The starting design is an 86-residue minibinder that lays two helices against its target, a DUF1990 family protein from Actinoplanes, or possibly one domain of that protein.

Target sequence: MRGRSERRPAGVLGWDHDVVPELSYDVVGATRPEREVWDERPVGYRRYERTVCVGRGAADWARIGAGVLDWQVKTRSGFAVSPVGGDDYRLTARVGPVTVTEPIRVIETVDRAERRGFSYGTLTGHPVSGEEAFVAHRSADGLVWLTIRSLTRPACGAWRWAFPALLVAQRVYRRRYLRSMGRFPIR

Starting design: GEVLTPAEAMLVVVVAALQAWEKGEDVPLNVTIKLPNGEIESFKRLLRLKGASSEDFRKLLAEVTSELEDLLERDDDDDDDDDDDR

Computed backbone of the complex, before any changes:
């Protein structure tokens, strides 16, 4: 049989370590995980920021900060996180009979006494284009917060046709992210 | 099939439609959804993609996802609120 392996999906064929996928958006670093105030408003992107209280005190801070850096916002929301090499990862979610694959690159990591988190950007092949940041931070009153920021626009290729539907799914997944580290009621 | 959350149902529909479009095949979309109020709803459509143009596909995908959105929770359009922290 002359080199015809007819059962392999095209998306699996030809992937190898010599091909480095590219970031699929043009405002790299714009989610600014290192900044308390987010002033960036890039044209052509849908912008989202939300902050919720997730704990209080040193023990919660240690647990939540480490959890955010360990991808728990995503892994507790139904994603598996697989390193590909360097700063590149493959996020996967199995949803019923389908698997959604999201290739991403970590852009910036922040690991400071009062602020721990990171941002990642989408690579070619991701269902949408943009950047997302997940940051745990502690205020002077000892409360622990989770902030999520994202910039989103349609992907290239056929995925762009699904963008309105993907926005609906994104809204629901954002709620899961915000609950992923617990919630702490404020009096 | 499986009982899906609203987000899962949308992802299944989108992925199945795009996979079928790539193959040029019709696709039955059959999902069962647990709505936020606890009710279970069935969502069934046949997308006729064989021989369809890309414009036909875009219209069908938009129509199917709009119908599915009508079944889903739609009260939190966070994009309009992205700068207003409480």
């Amino acid at each position: 049989m002359r080199g015809r392996s007819e059962r392999r999906p095209a998306g699996v064929l030809g992937w190898d370590h010599d091909v480095v996928p590219e970031l699929s958006y043009d405002v790299v670093g714009a989610t600014r995980p290192e900044r308390e105030v987010w002033d960036e408003r890039p044209v052509g992107y849908r912008r989202y920021e939300r902050t919720v209280c997730v704990g209080r005190g040193a023990a919660d801070w240690a647990r939540i900060g480490a959890g955010v850096l360990d991808w728990q916002v995503k892994t507790r929301s139904g994603f598996a996180v697989s390193p590909v090499g360097g700063d590149d990862y493959r996020l996967t979610a199995r949803v019923g009979p389908v698997t959604v694959t999201e290739p991403i690159r970590v852009i910036e990591t922040v690991d400071r006494a009062e602020r721990r988190g990171f941002s990642y950007g989408t690579l070619t092949g991701h269902p949408v284009s943009g950047e997302e940041a997940f940051v745990a931070h502690r205020s002077a009153d000892g409360l622990v917060w989770l902030t999520i920021r994202s910039l989103t626009r349609p992907a290239c290729g056929a995925w762009r046709w699904a963008f309105p539907a993907l926005l609906v799914a994104q809204r629901v997944y954002r709620r899961r992210y915000l609950r992923s580290m617990g919630r702490f009621p404020i009096r | 099939g499986e009982v899906l959350t609203p987000a899962e149902a949308m992802l299944v529909v989108v992925v199945a439609a795009l996979q079928a479009w790539e193959k040029g095949e019709d696709v039955p979309l059959n999902v069962t959804i647990k709505l936020p109020n606890g009710e279970i709803e069935s969502f069934k459509r046949l997308l006729r993609l064989k021989g369809a143009s890309s414009e036909d596909f875009r219209k069908l995908l938009a129509e199917v996802t709009s119908e599915l959105e009508d079944l889903l929770e739609r009260d939190d359009d966070d994009d309009d609120d992205d700068d207003d922290d409480r």

The binder's first helix lies across a largely nonpolar surface. Its E8, V12 and V15 meet target strand residues V95 and V98, while its A7, M10, L11, V14 and L18 follow a helical stretch of the target from A158 to Y173. The second helix gathers S54, F57, R58 and L61 around target W161, and D76 in the binder's acidic tail forms a salt bridge with target R175. Every structure here is computed, and every statement about binding is inferred from those models without any measurement.

The first trial, Q19L, is predicted to be deleterious. Binder Q19, in the first helix, has no steady contact with the target, yet with leucine there the model cannot place the binder with confidence. Leucine gives up glutamine's ability to hydrogen-bond, but the starting contacts do not explain the loss. The starting design remains the running best.

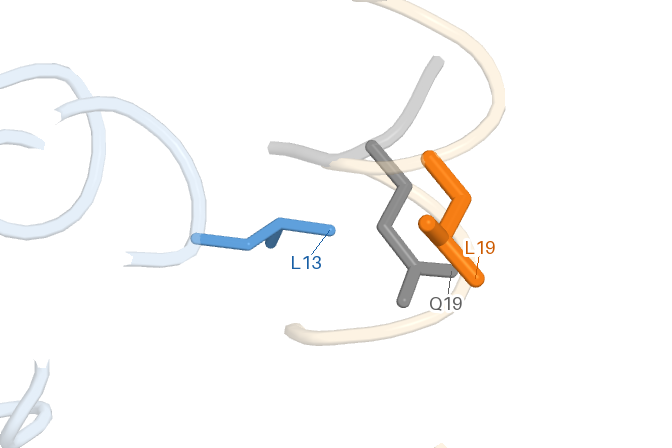
Q19L is shown near target L13, with the old side chain in gray, the new one in orange and the target in blue. The close-ups each come from a single predicted structure, whose polar contacts are dashed; some don't hold up in repeat predictions, and the text doesn't count them.

Next comes A7E, which is predicted to be neutral. Near the start of the first helix, alanine rests against target V172 and Y173, whereas glutamate lies against V168 and V172, presumably using the nonpolar stem of its side chain. The binder shifts, and its E2, W21 and E69 lose their contacts with target G96, W161 and V168, respectively. This rearrangement is not kept.

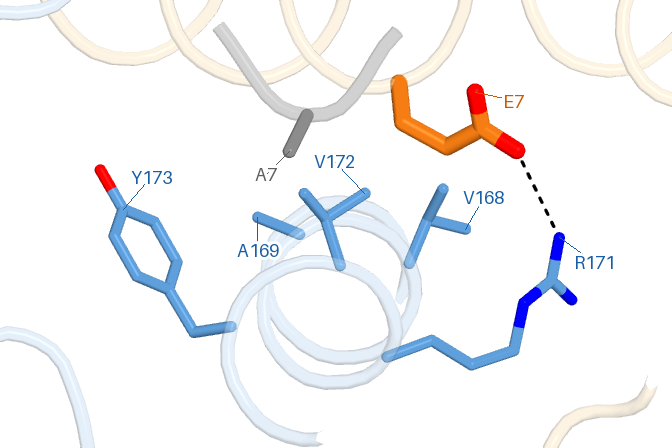
A7E is shown with target V168, A169, R171, V172 and Y173.

D81R is expected to make no real difference. It reverses a charge in the binder's tail, but neither aspartate nor arginine holds a steady contact with the target. Binder E2 loses touch with target G96 at no apparent cost, and the running best stands.

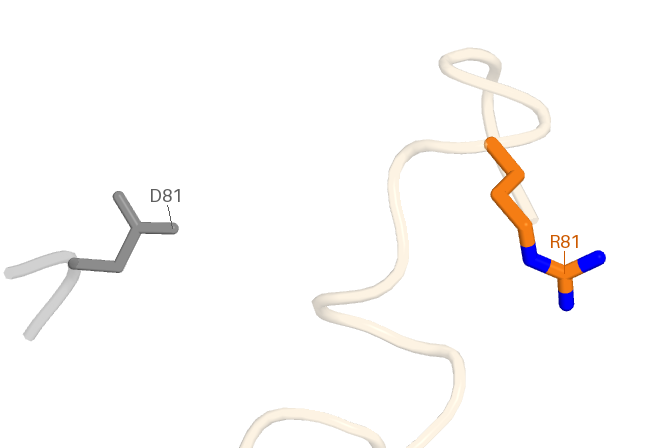
D81R is shown with the old binder laid onto the new pose and no target residue near enough to draw.

Together, L11Y and D75K are expected to hurt. Binder L11 sits in the middle of the interface against target A169 and Y173, while D75 in the tail has no steady partner. The variant has no reliable bound arrangement. A bulkier, hydroxyl-bearing ring may fit poorly where leucine was, though the two substitutions cannot be judged separately. Both are dropped.

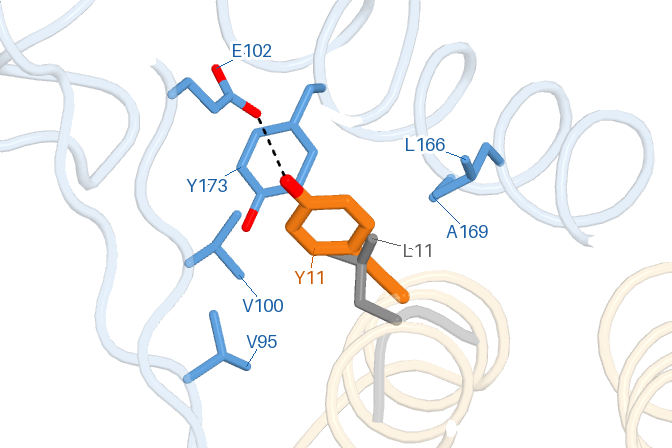
L11Y is shown among target V95, V100, E102, L166, A169 and Y173.

For F57K, the prediction is deleterious. In the second helix, phenylalanine lies against target W161, one aromatic side chain meeting another. With lysine, the binder's placement becomes uncertain, plausibly because a flexible, charged chain is a poor replacement for that broad nonpolar face. F57 stays.

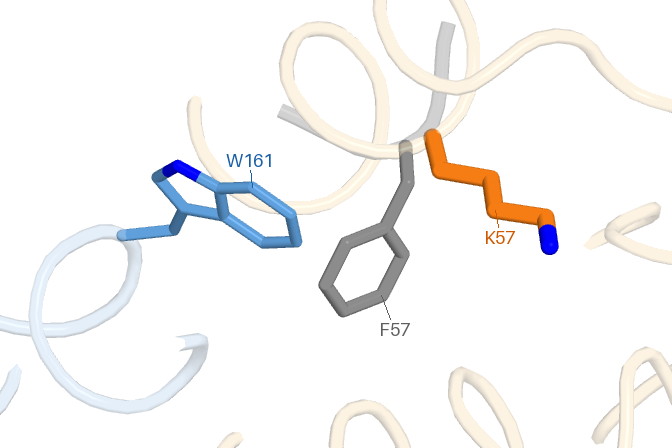
F57K is shown beside target W161, with the variant laid onto the earlier design's pose.

The pairing of V14L with D75L is predicted to be deleterious. Binder V14 fits against target W159 and A162, and the variant yields no dependable model of the complex. A longer side chain could crowd that spot, but the new leucine in the tail could also be responsible. Neither is kept.

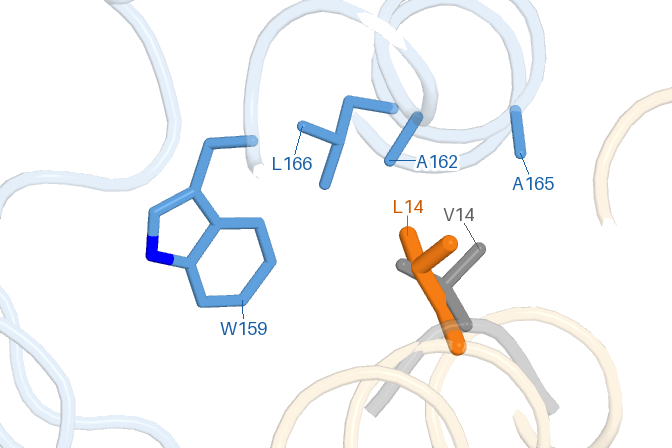
V14L is shown with target W159, A162, A165 and L166.

V12M is predicted to be beneficial. Valine at this first-helix position reaches only target V95, whereas methionine extends to P97 and V98 as well. Its long, flexible, nonpolar chain seems well suited to following the target's strands where they turn. Binder V14 also picks up a contact with target L166. This design becomes the running best.

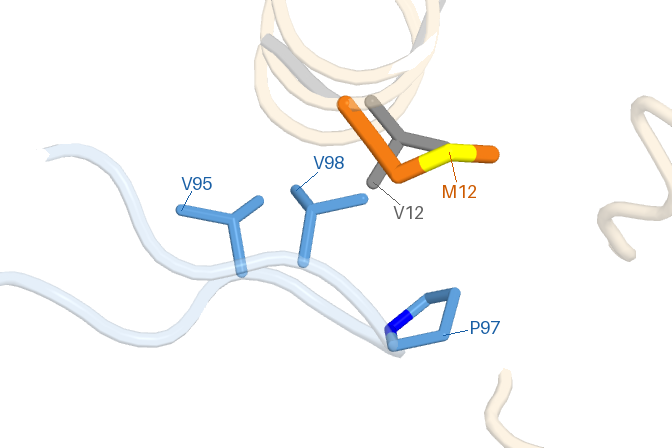
V12M is shown with target V95, P97 and V98.

F57K, now made with M12 in place, is expected to hurt badly. Once again the phenylalanine that meets target W161 is gone, and no convincing pose emerges. The broader contact at position 12 apparently cannot make up for it, so the substitution is discarded.

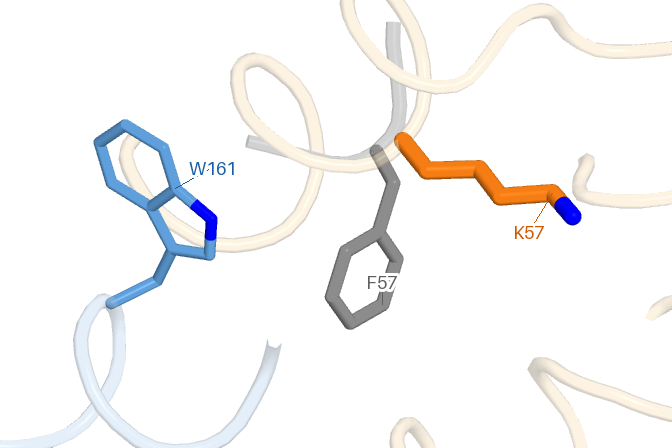
F57K is shown next to target W161.

With E8N, the expected effect is deleterious. In the running best, binder E8 touches target V95 and forms a salt bridge with R176. Asparagine keeps the V95 contact and hydrogen-bonds to Y173, but the salt bridge disappears, as does a contact between binder V15 and target W159. A shorter, uncharged side chain seems a poor trade beside this arginine, and E8 is retained.

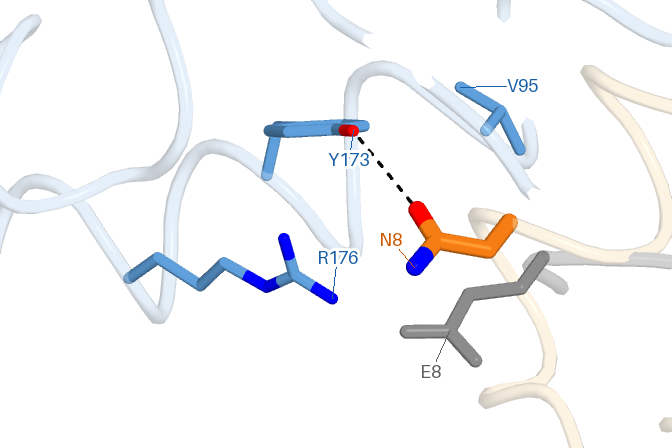
E8N is shown with target V95, Y173 and R176.

E2G and D82R, made together, are predicted to be neutral. Glycine gives up the salt bridge with target R94 and the contact with G96 that binder E2 makes in the running best. In the tail, D82 only grazes target R50, and arginine finds no steady partner. Binder V14 also leaves target L166. These contacts at the chain's ends appear to carry little weight, and the running best is unchanged.

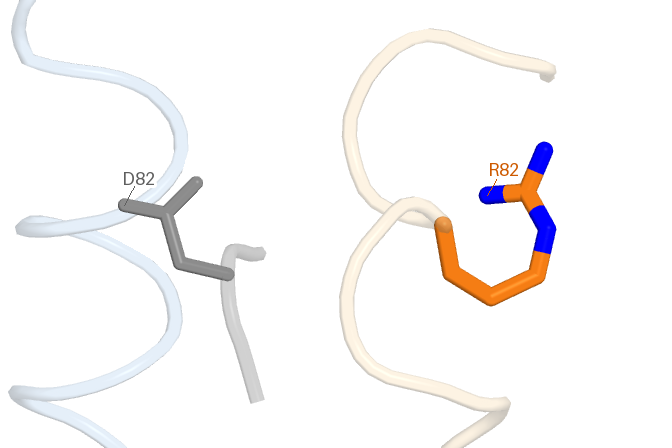
D82R is shown with the old binder laid onto the new pose and no target residue within drawing range.

A16E is expected neither to help nor to hurt. In the first helix, alanine just brushes target V98, and glutamate settles against it. Binder V14 and L61 gain contacts with target A165, and binder E69 pairs with R171. However, binder M10, M12 and V14 lose target A165, V98 and A162, respectively. Gains and losses seem to cancel, and A16 stays.

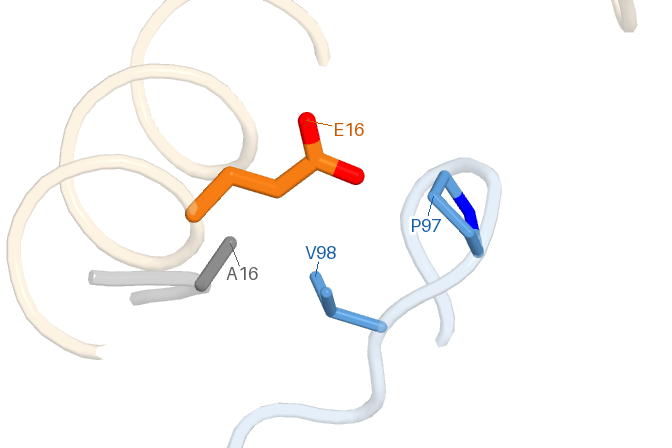
A16E is shown with target P97 and V98.

L18V is expected to help. Farther along the first helix, leucine and valine both lie against target A158 and W159, so a change of partners does not explain the gain. The smaller side chain may simply fit more comfortably there. V18 joins M12 in the running best.

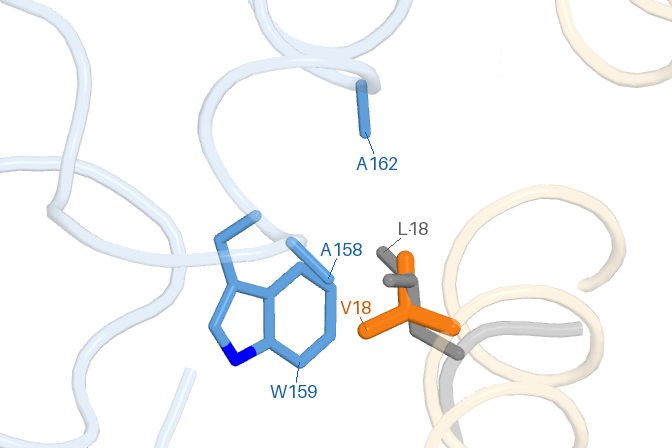
L18V is shown with target A158, W159 and A162.

The prediction for E2D is neutral. The shorter acid keeps both the charge and the contact with target G96, in line with the earlier tolerance of glycine in this binder loop. The substitution is not carried forward.

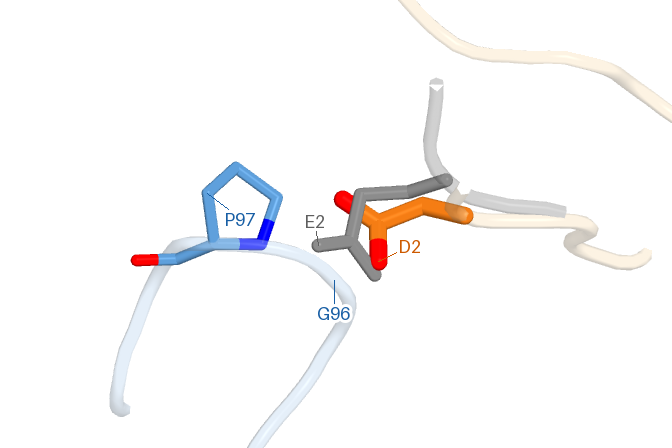
E2D is shown with target G96 and P97.

Shortening two acids at once, with E22D and E69D, is predicted to be neutral too. Binder position 22 exchanges glancing contacts with target R2 and W159 for an equally faint one with A158. In the second helix, position 69 draws back until it only skims target V168. Neither glutamate's full length seems necessary, and the running best holds.

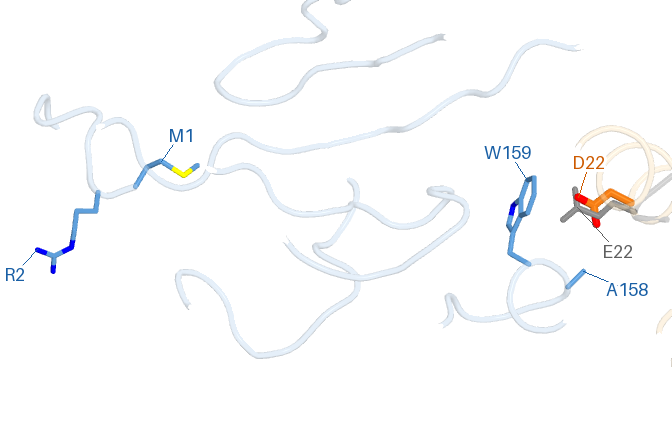
E22D is shown with target M1, R2, A158 and W159.

A7E combined with E69N is predicted to be beneficial. Binder A7 touches target V172, and glutamate adds V168, while the asparagine at position 69 keeps only a faint contact with that same V168. Binder V14 loses target L166. Removing one negative charge near V168 may make it easier to accommodate another. However, A7E alone was neutral in the starting design and E69N is never tried alone, so the credit belongs to the pair. Both are kept.

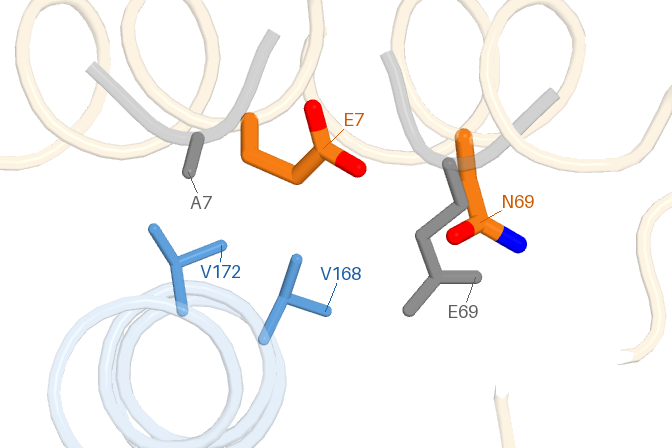
A7E and E69N are shown with target V168 and V172.

The best design overall therefore carries A7E, V12M, L18V and E69N. It is predicted to be a large improvement on the start, with a confidently modelled interface.

Final design: GEVLTPEEAMLMVVVAAVQAWEKGEDVPLNVTIKLPNGEIESFKRLLRLKGASSEDFRKLLAEVTSELNDLLERDDDDDDDDDDDR

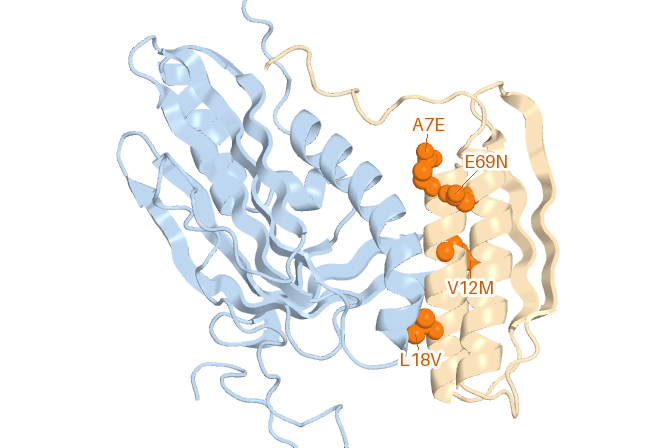
The whole final complex is shown with the target in pale blue, the binder in pale orange and the side chains that differ from the start as orange spheres.

For this target, the predictions favor a nonpolar helical face with carefully sized side chains. That means a long, flexible methionine at binder position 12 across target V95, P97 and V98, and a compact valine at 18 against A158 and W159. Between them, binder L11, V14 and V15 form the middle of the interface, and the second helix surrounds target W161, with phenylalanine preferred at 57.

Around that core, the predictions favor glutamate at binder position 8 for target R176, and E7 together with N69 near V168. They also favor glutamine at 19, which in the final model hydrogen-bonds to the backbone of target T99. They argue against lysine at 57, leucine at 19 and asparagine at 8, and more tentatively against larger side chains at 11 and 14, each tested only alongside a change at 75. Binder positions 2, 81 and 82 appear tolerant and offer little predicted gain.